Engineer: The target is a DUF433 domain-containing protein from the Terrabacteria group. The site mixes helix and loop, so an antibody Fv must cover nonpolar side chains while satisfying the polar groups it pulls out of water. Which side chains suit that job?

The target sequence is: MKLPEAPELVREIVGEHPYDYYPLGQFVVIAPGVCGGRPTFKYTRLEVSAVLSLLSEGRSIDEVAAAYAMSNLRQEAIREALRLADEALTHPRLND

The starting Fv is: VH: EVQLQQSGPELVKPGASVKISCKASGYTFTNHAINWVKQSHGKNLEWIGLINPSNDVIRYNQKFKGKATLTVDKSSRTAYMELLSLTSEDSAVYYCARPFPGQTYLDVWGAGTTVTVSS VL: DIQMTQTTSSLSASLGDRVTISCRASQDINDDLHWYQQKPDGTVNLLIFYADELDSGVPSRFSGSGSGTDYSLTISNLEQEDIATYFCQQFYLGTLTFGGGTKLEIK

In silico complex, binder last:
Amino acid sequence: MKLPEAPELVREIVGEHPYDYYPLGQFVVIAPGVCGGRPTFKYTRLEVSAVLSLLSEGRSIDEVAAAYAMSNLRQEAIREALRLADEALTHPRLND
Amino acid sequence: EVQLQQSGPELVKPGASVKISCKASGYTFTNHAINWVKQSHGKNLEWIGLINPSNDVIRYNQKFKGKATLTVDKSSRTAYMELLSLTSEDSAVYYCARPFPGQTYLDVWGAGTTVTVSS
Amino acid sequence: DIQMTQTTSSLSASLGDRVTISCRASQDINDDLHWYQQKPDGTVNLLIFYADELDSGVPSRFSGSGSGTDYSLTISNLEQEDIATYFCQQFYLGTLTFGGGTKLEIK
């Protein structure tokens, strides 16, 4: 398996509770039962789509990271979300 | 045990400034933002702002820009808030509080610091 | 800015009662809603996070519900130690605001 096209479930303990997720990258995950299974930033209930929408409205990466400093949202997490979106739009189909 | 230990009560004159402290213990200081909250007359809670020692980001409620200045000393694991140009409207209890990592709720609160501005 | 309204500022009830405290947001806050208990001595403790999740060590007689703009905290089987002021809090879109608080007294 070259890159995780079907990432494996990871289980961590956060506080005293399990946190189960499928990693899409270092910072972006799918956590079952969180936000309807839509991509979120790891350890948060902040949807990637919400952050991307703020960027599309003209806010900078710096402004978005600062707005969510409460949740420790880092600029590198936002940049990963952008790279994942770019890869999704431009990734070549390999099952031919 | 996770604790936020706040400095003692302050009695100050109008026009002066005051700096109050919030010392963290029992956790990795740089993993959590520190929020400051004002409570007037035992009633309304107002968010003043936050400082995140992991990336030095500071955010202020617009109402408190120019009134409050937030800083941290990472070596002593202490957050500070300085209130400037004090008036009787600044008399309140001031809390520091931290969020659970990655979350938007405040899981640990300090005991509060009473500031009394006497005219 | 998102306003949080607790229309009941003060509430009096008897031991063993069920009480419900309401909190309304000026817009949809997507369950980014938390409840705190402030004891008469000023001590503040988290009770419920994300509308309905109970913090560790909080008695099961406390529960939260709601979504969108309308949220509730319910205390069943009221006990003397529940004398406190209860605040809701949100942090949707990067600003933190509290409701005005509901003071609970036991008669």
């Amino acid at each position: 398996m070259k890159l995780p096209e079907a990432p494996e479930l990871v289980r961590e303990i956060v506080g005293e509770h399990p946190y189960d997720y499928y990693p899409l990258g270092q910072f972006v995950v799918i956590a079952p039962g969180v936000c309807g299974g839509r991509p979120t930033f790891k350890y948060t209930r902040l949807e990637v789509s919400a952050v991307l929408s703020l960027l599309s409205e003209g806010r900078s990466i710096d402004e978005v990271a600062a707005a969510y400093a409460m949740s420790n949202l880092r600029q590198e997490a936002i940049r990963e979300a952008l790279r994942l979106a770019d890869e999704a739009l431009t990734h070549p189909r390999l099952n031919d | 045990e996770v604790q936020l230990q706040q400095s003692g009560p302050e009695l100050v004159k109008p026009g002066a400034s005051v700096k109050i402290s919030c010392k963290a213990s029992g956790y990795t200081f740089t993993n959590h933002a520190i929020n400051w909250v004002k409570q007037s007359h035992g009633k309304n809670l107002e968010w003043i702002g936050l400082i995140n020692p992991s990336n030095d980001v500071i955010r202020y409620n617009q109402k408190f820009k120019g009134k409050a200045t937030l800083t941290v000393d990472k070596s002593s694991r202490t957050a500070y808030m300085e209130l400037l140009s004090l008036t009787s409207e600044d008399s309140a209890v001031y809390y520091c509080a931290r969020p659970f990592p990655g979350q938007t709720y405040l899981d640990v609160w300090g005991a509060g610091t009473t500031v009394t501005v006497s005219s | 800015d998102i306003q949080m309204t607790q229309t009941t500022s003060s509430l009096s009830a008897s031991l063993g009662d069920r009480v419900t405290i309401s909190c309304r947001a000026s817009q949809d806050i997507n369950d980014d809603l938390h409840w705190y208990q402030q004891k008469p001595d000023g001590t503040v403790n988290l009770l419920i996070f994300y509308a309905d999740e109970l913090d560790s060590g909080v008695p099961s007689r406390f529960s939260g519900s709601g979504s969108g703009t309308d949220y509730s905290l319910t205390i069943s089987n009221l006990e003397q130690e529940d004398i406190a002021t209860y605040f809701c809090q949100q942090f949707y879109l990067g600003t933190l605001t509290f409701g005005g608080g509901t003071k609970l007294e036991i008669k």

Analyst: Every gain, loss or lack of change here is a computational estimate, and the structures too are computed rather than measured. H: and L: mark the antibody's heavy and light chains, and unprefixed residues belong to the target. Numbering runs sequentially along each chain, without an antibody scheme. Each mutant is made from the running best, initially the starting Fv, and compared with it.

Engineer: Which way does affinity move with H:Leu50→Gln and H:Thr104→Ile?

Analyst: Sharply downward, by prediction. Beforehand, H:Leu50 in CDR-H2 rests against Met70, while H:Thr104 in CDR-H3 grazes Met70 and Ser71. The mutant has no reliably placed complex, so its contacts are unknown. A polar amide may be a poor neighbour for methionine, but either mutation could be responsible.

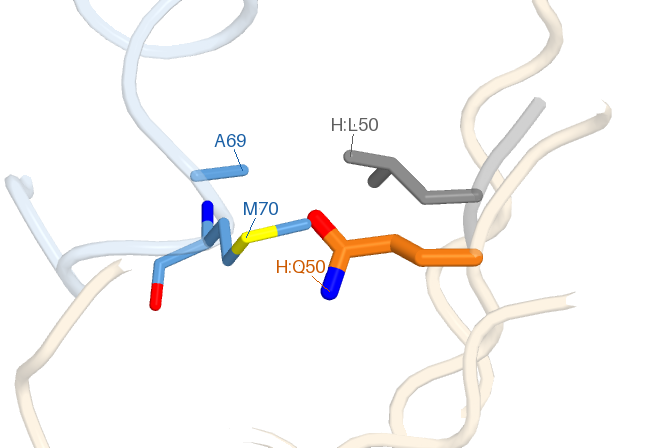
H:Leu50→Gln beside Ala69 and Met70, with the old side chain gray, the new one orange and target residues blue. Here and below, any dashes link polar atoms that lie close in one sampled model; the discussion ignores those that don't recur across predictions.

Engineer: Should L:Glu53→Asp be avoided?

Analyst: Not necessarily; it is predicted to be neutral. This CDR-L2 residue keeps its salt bridge to Arg45, so the shorter acid apparently still reaches. Elsewhere, Met70 trades contact with H:Asn35 for L:Leu96. The starting Fv remains the running best.

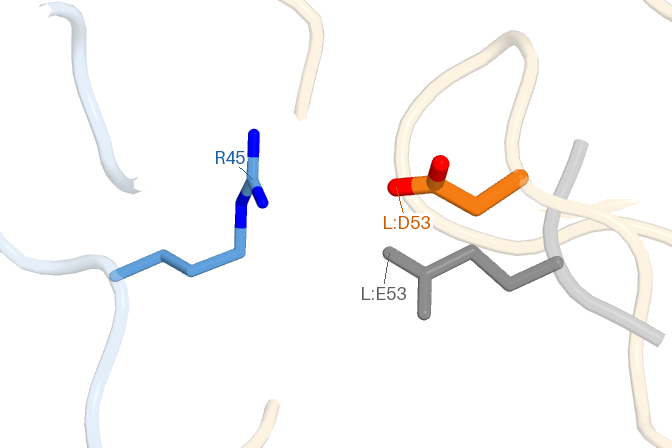
L:Glu53→Asp beside the target's Arg45.

Engineer: Is L:Phe91→Leu harmful or helpful to the complex?

Analyst: Harmful to predicted binding, so it is dropped. Either side chain at this CDR-L3 position lies against Met70. L:Leu96 joins that contact, while H:Asn31 loses its backbone hydrogen bond to Asn72. A broad aromatic face may suit methionine's polarizable sulfur better than leucine does.

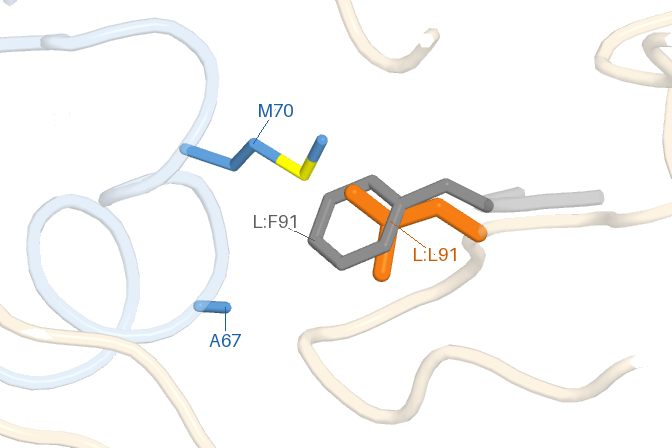
L:Phe91→Leu with the target's Ala67 and Met70.

Engineer: Verdict on H:Asn55→Gln with H:Val57→Ile?

Analyst: Beneficial, as computed, and this mutant becomes the running best. In CDR-H2, H:Asn55 only brushes Arg74, whereas the longer glutamine hydrogen-bonds to the Leu73 backbone. H:Ile57 covers Ala66 and Ala69 as valine does, perhaps more fully. Asn72 gains a hydrogen bond from H:Ser54 and loses the one with the H:Asn31 backbone. Extra reach may help at both positions, but the credit cannot be divided.

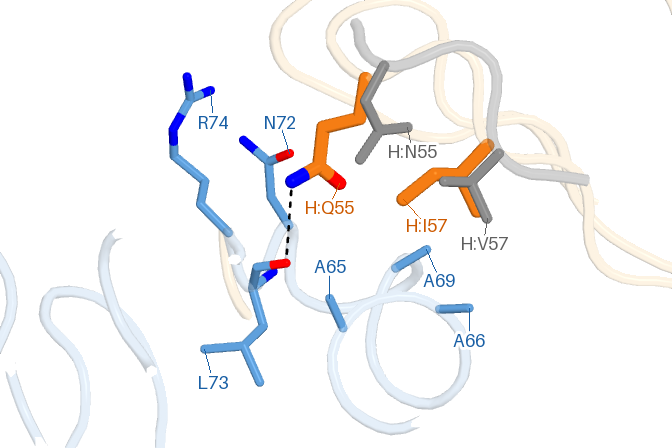
H:Asn55→Gln and H:Val57→Ile with the target's Ala66, Ala69, Asn72, Leu73 and Arg74.

Engineer: Do H:Asn35→Val and H:Leu50→Lys leave binding intact?

Analyst: No, predicted binding is severely impaired, and neither is kept. H:Asn35 in CDR-H1 and H:Leu50 both flank Met70, and the mutant gives no trustworthy arrangement to inspect. Burying a lysine charge beside methionine would plausibly be costly, though losing the asparagine may also matter.

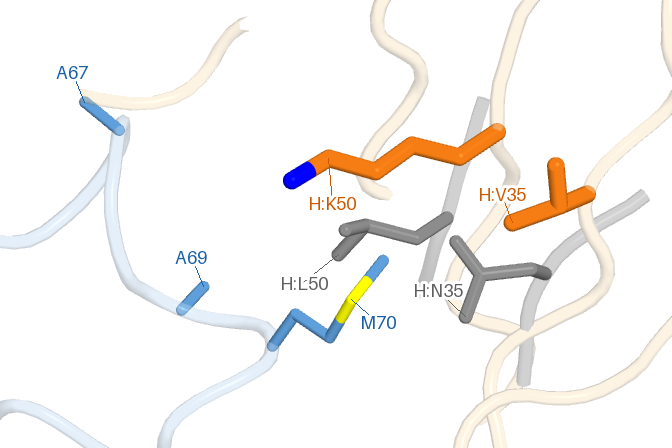
H:Asn35→Val and H:Leu50→Lys near the target's Ala67, Ala69 and Met70.

Engineer: In which direction does H:Pro101→Leu move affinity?

Analyst: Upward in the prediction, making this the running best. The CDR-H3 proline hardly reaches Tyr43, but leucine settles against both Val14 and Tyr43. Its neighbour H:Gly102 also gains a backbone hydrogen bond to Ser71. Leucine probably covers this nonpolar patch better, and removing the proline ring may let the loop adjust.

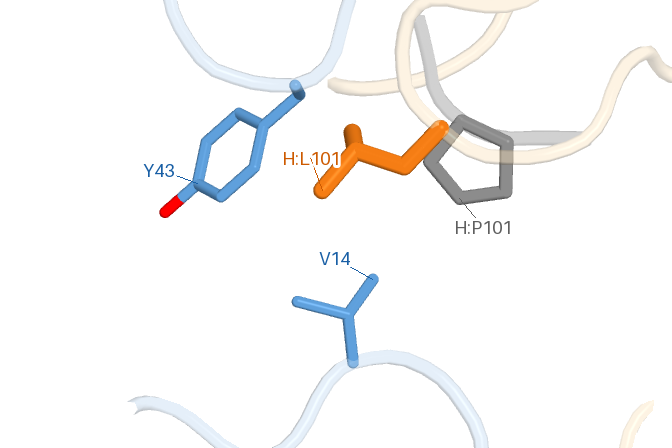
H:Pro101→Leu beside the target's Val14 and Tyr43.

Engineer: Should H:Leu101→Met with H:Gly102→Lys be avoided?

Analyst: Yes, modelled binding drops steeply. Methionine keeps Val14 but loses Tyr43. Lysine retains the backbone bond to Ser71 and spreads over Tyr43, Thr44, Ser71 and Asn72. Other contacts appear too, but H:Asn35 leaves Met70, H:Ile57 leaves Ala66, and H:Asn52 loses its hydrogen bond to Asn72. A long side chain in place of glycine may shift the whole fit, so added contact need not mean improvement.

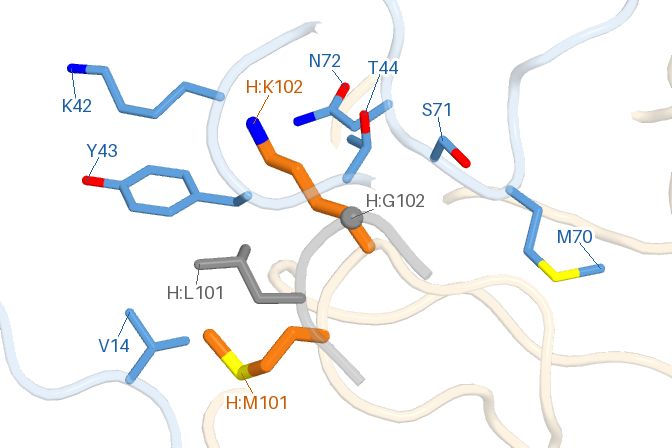
H:Leu101→Met and H:Gly102→Lys with the target's Val14, Tyr43, Thr44, Ser71 and Asn72.

Engineer: Are H:Leu50→Ile and H:Ile57→Phe helpful or harmful together?

Analyst: Harmful, by prediction, so the running best stands. H:Ile50 keeps Met70 and adds Ala69, while H:Phe57 covers Ala65 and Ala66 instead of Ala66 and Ala69. Despite some gains elsewhere, H:Asn52 loses its bond to the Ala69 backbone, H:Asn35 leaves Met70, and H:Arg59 leaves Ala66. The ring may be too bulky for a close fit against this alanine-rich helix, although its effect is not isolated.

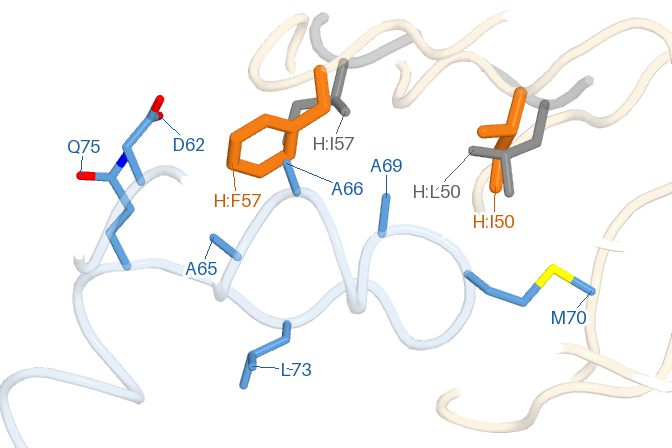
H:Leu50→Ile and H:Ile57→Phe with the target's Ala65, Ala66, Ala69 and Met70.

Engineer: What is the verdict on L:Ser56→Tyr with L:Gly94→Asp?

Analyst: Neutral as modelled, and not carried forward. L:Ser56 in CDR-L2 skims His17, whereas tyrosine leans on Glu16. In CDR-L3, L:Gly94 has a backbone-to-backbone hydrogen bond with Ala67, which aspartate reduces to a faint touch. A gain and a loss may cancel, or both may be minor.

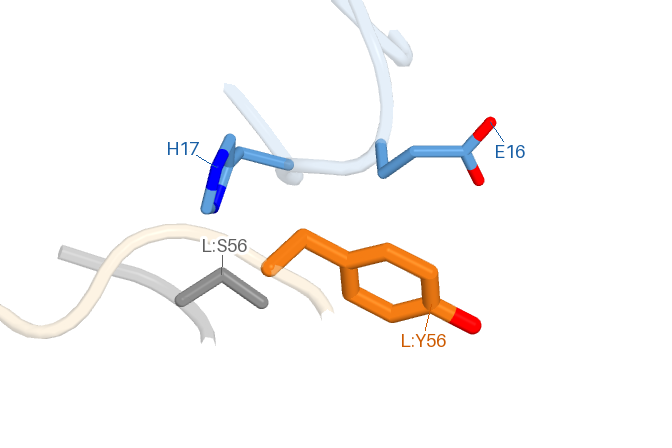
L:Ser56→Tyr beside the target's Glu16 and His17.

Engineer: Does H:Gln103→Asn leave binding intact?

Analyst: No, it is expected to weaken binding greatly, so glutamine stays. Both amides hydrogen-bond from CDR-H3 to the Tyr43 backbone, and H:Leu50 even gains contact with Ala69, so the contacts do not explain the result. Possibly the shorter side chain keeps its bond only by straining the loop.

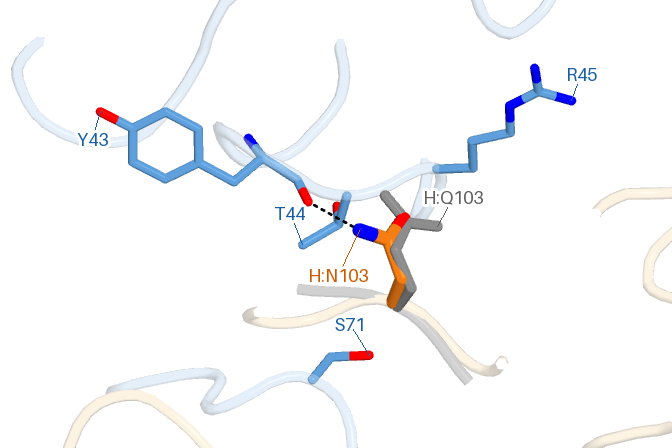
H:Gln103→Asn with the target's Tyr43, Thr44, Arg45 and Ser71.

Engineer: Where does affinity go with H:Gly102→Arg and L:Glu53→His?

Analyst: Far downward, as computed. Arginine keeps the backbone bond to Ser71 and lies across Tyr43, Thr44, Ser71 and Asn72, but H:Leu101 comes away from Val14 and Tyr43, and H:Asn35 from Met70. Histidine gives up the Arg45 salt bridge and finds no lasting partner. New contacts with Ala67 and Glu47 apparently do not compensate. As with lysine, a large cation at H:102 looks disruptive, though each comes with a second mutation.

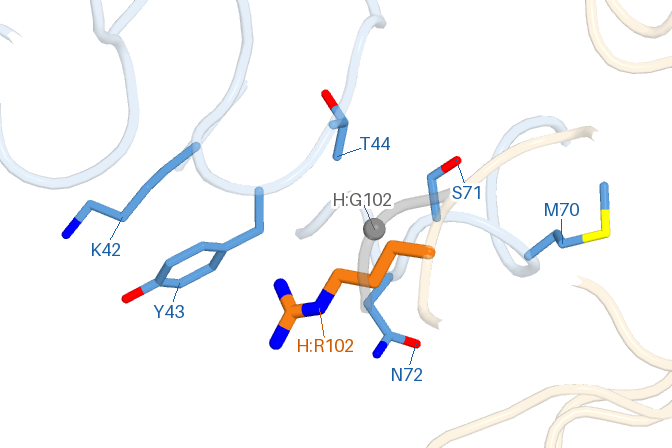
H:Gly102→Arg with the target's Tyr43, Thr44, Ser71 and Asn72.

Engineer: Is H:Asn31→Gly with H:Leu106→Gly a pair to avoid?

Analyst: Yes, predicted binding falls a long way. H:31 in CDR-H1 only grazes Asn72 either way, and H:106 in CDR-H3 loses what is by now a marginal contact with Met70. H:Asn35 also parts from Met70, and H:Ile57 from Ala66. Such small direct losses suggest an indirect cause, perhaps looser loops or a cavity where the leucine is removed.

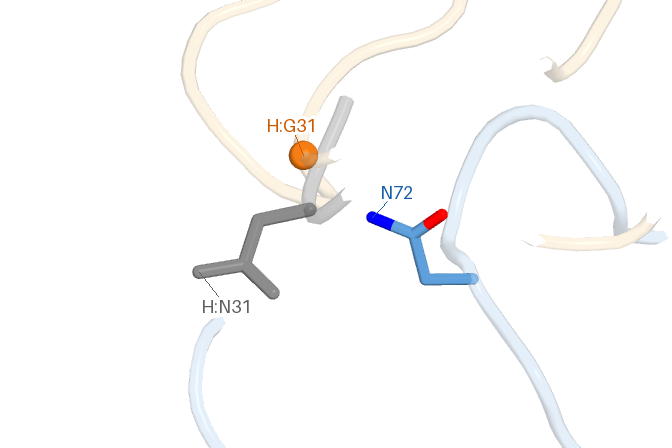
H:Asn31→Gly beside the target's Asn72.

Engineer: Do L:Phe49→Ile and L:Tyr50→Gln harm or help the complex?

Analyst: Neither; the prediction is roughly neutral, and the running best is unchanged. Framework position L:49 loses its slight touch on Arg45, while glutamine at L:50 lies along that arginine as tyrosine does. The L:Glu53 salt bridge disappears and L:Leu96 meets Met70. That bridge seems dispensable here, perhaps because water can satisfy the separated charges.

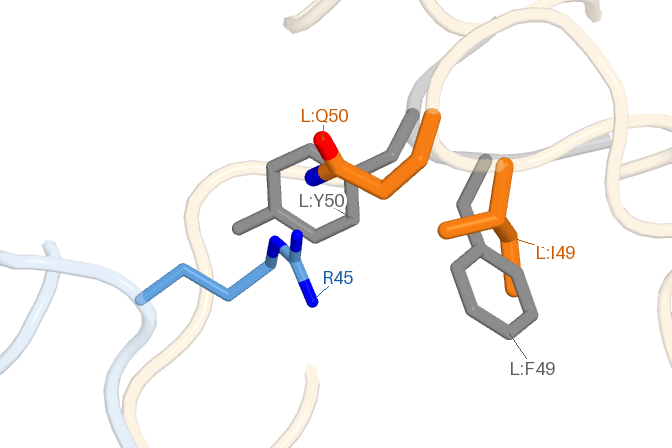
L:Phe49→Ile and L:Tyr50→Gln beside the target's Arg45.

Engineer: Verdict on H:Ile57→Phe with H:Thr104→Ser?

Analyst: Strongly detrimental to modelled binding. Phenylalanine adds Ala65 to the Ala66 and Ala69 contacts, but H:Arg59 again leaves Ala66. H:Thr104 sits against Met70 in the running best, whereas serine, lacking the methyl group, scarcely reaches it. New hydrogen bonds to Asn72 and Glu16 do not rescue the mutant. Crowding at the helix and thinner cover on Met70 could both contribute.

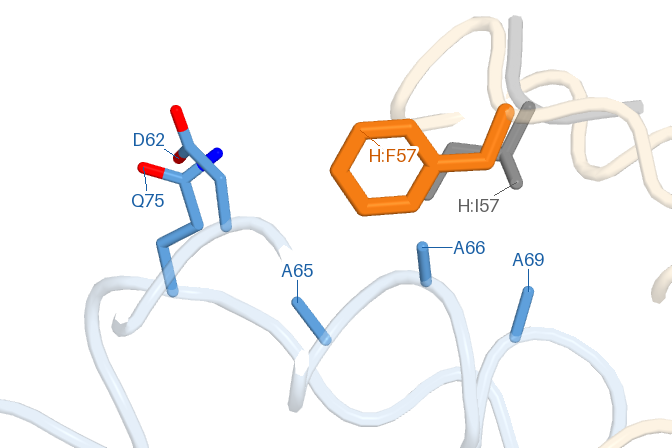
H:Ile57→Phe with the target's Ala65, Ala66 and Ala69.

Engineer: Does binding stay intact with L:Phe91→Tyr?

Analyst: Yes, it is predicted to be essentially untouched, and phenylalanine is retained. Tyrosine preserves the Met70 contact and adds a hydrogen bond to the Ala67 backbone, which may only repay the cost of taking its hydroxyl out of water. Together with the leucine result, this suggests that the aromatic ring is what matters.

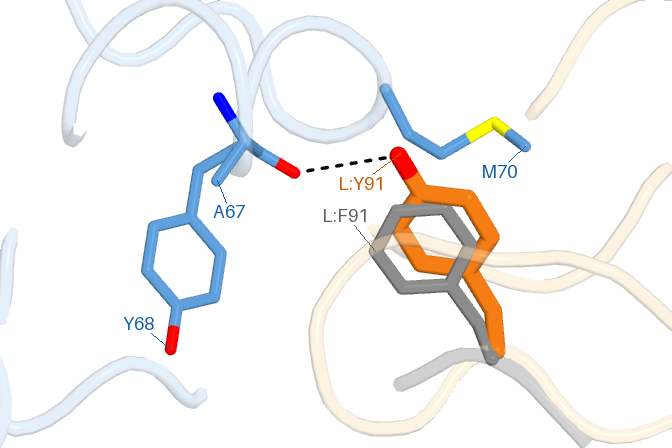
L:Phe91→Tyr with the target's Ala67, Tyr68 and Met70.

Engineer: Which way does H:Asn31→Asp move affinity?

Analyst: Nowhere; computed affinity stays about level, and the mutation is not adopted. Both residues merely brush Asn72, so the added charge probably has little to interact with.

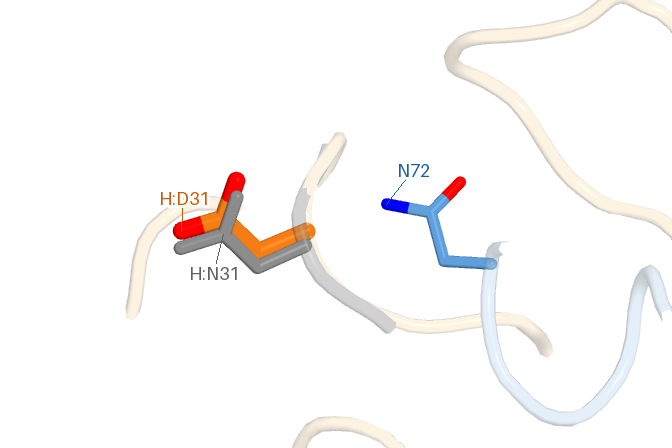
H:Asn31→Asp beside the target's Asn72.

Engineer: Should H:Pro99→Leu with L:Tyr50→Pro be avoided?

Analyst: Yes, expected binding drops drastically. In the running best, H:Pro99 contacts Met70 and L:Tyr50 contacts Arg45, but the mutant cannot be placed on the target with confidence. Proline restricts the backbone, so removing it from CDR-H3 and introducing it into CDR-L2 could reshape either loop.

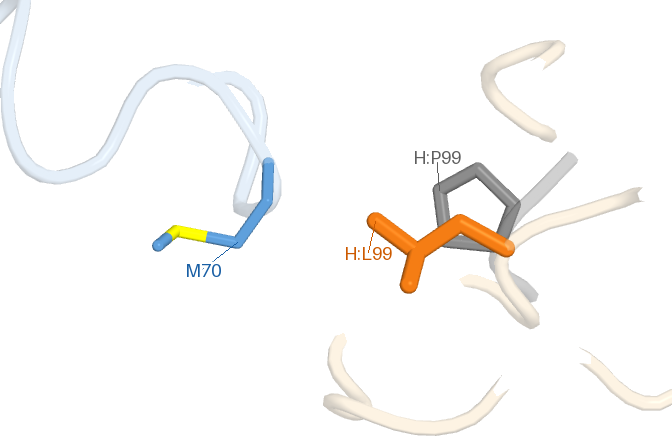
H:Pro99→Leu beside the target's Met70.

Engineer: Which design is best overall?

Analyst: The one carrying H:Asn55→Gln, H:Val57→Ile and H:Pro101→Leu, which is predicted to bind far better than the starting Fv.

Its sequence is: VH: EVQLQQSGPELVKPGASVKISCKASGYTFTNHAINWVKQSHGKNLEWIGLINPSQDIIRYNQKFKGKATLTVDKSSRTAYMELLSLTSEDSAVYYCARPFLGQTYLDVWGAGTTVTVSS VL: DIQMTQTTSSLSASLGDRVTISCRASQDINDDLHWYQQKPDGTVNLLIFYADELDSGVPSRFSGSGSGTDYSLTISNLEQEDIATYFCQQFYLGTLTFGGGTKLEIK

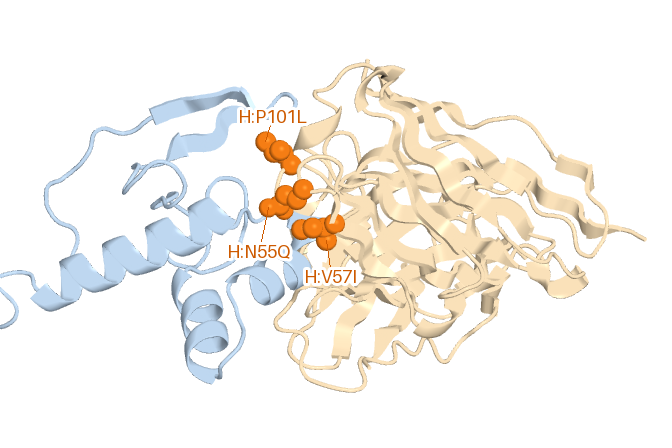
The whole final complex, with the target pale blue, the binder pale orange and the side chains that differ from the start as orange spheres.

Engineer: What does this target want from a binder?

Analyst: The predictions favor a snug, uncharged pocket around Met70, formed by H:Asn35, H:Leu50, H:Pro99, H:Thr104 and an aromatic ring at L:91. Along the helix, they favor a medium-sized aliphatic residue, H:Ile57, over Ala66 and Ala69, adopted together with H:Gln55. H:Arg59 adds contact with Ala66, and L:Leu93 covers Leu54 and Tyr68. The Val14 and Tyr43 patch suits leucine at H:101, with H:Phe100 alongside on Val14 and Gly15.

The favored polar contacts run from H:Asn52 and H:Ser54 to Asn72, from the H:Gly102 backbone to Ser71, and from H:Gln103 to the Tyr43 backbone, where glutamine's length appears important. There seems to be more latitude at H:31, L:56 and L:94, and around Arg45, where L:Asp53 or the L:Ile49 and L:Gln50 pair is tolerated.

Single mutations argue against leucine at L:91 and asparagine at H:103. With less certainty, because the evidence comes from pairs, the predictions also disfavor polar or charged residues at H:50, phenylalanine at H:57, large cations at H:102, glycine at H:106, and removing proline at H:99 or adding it at L:50.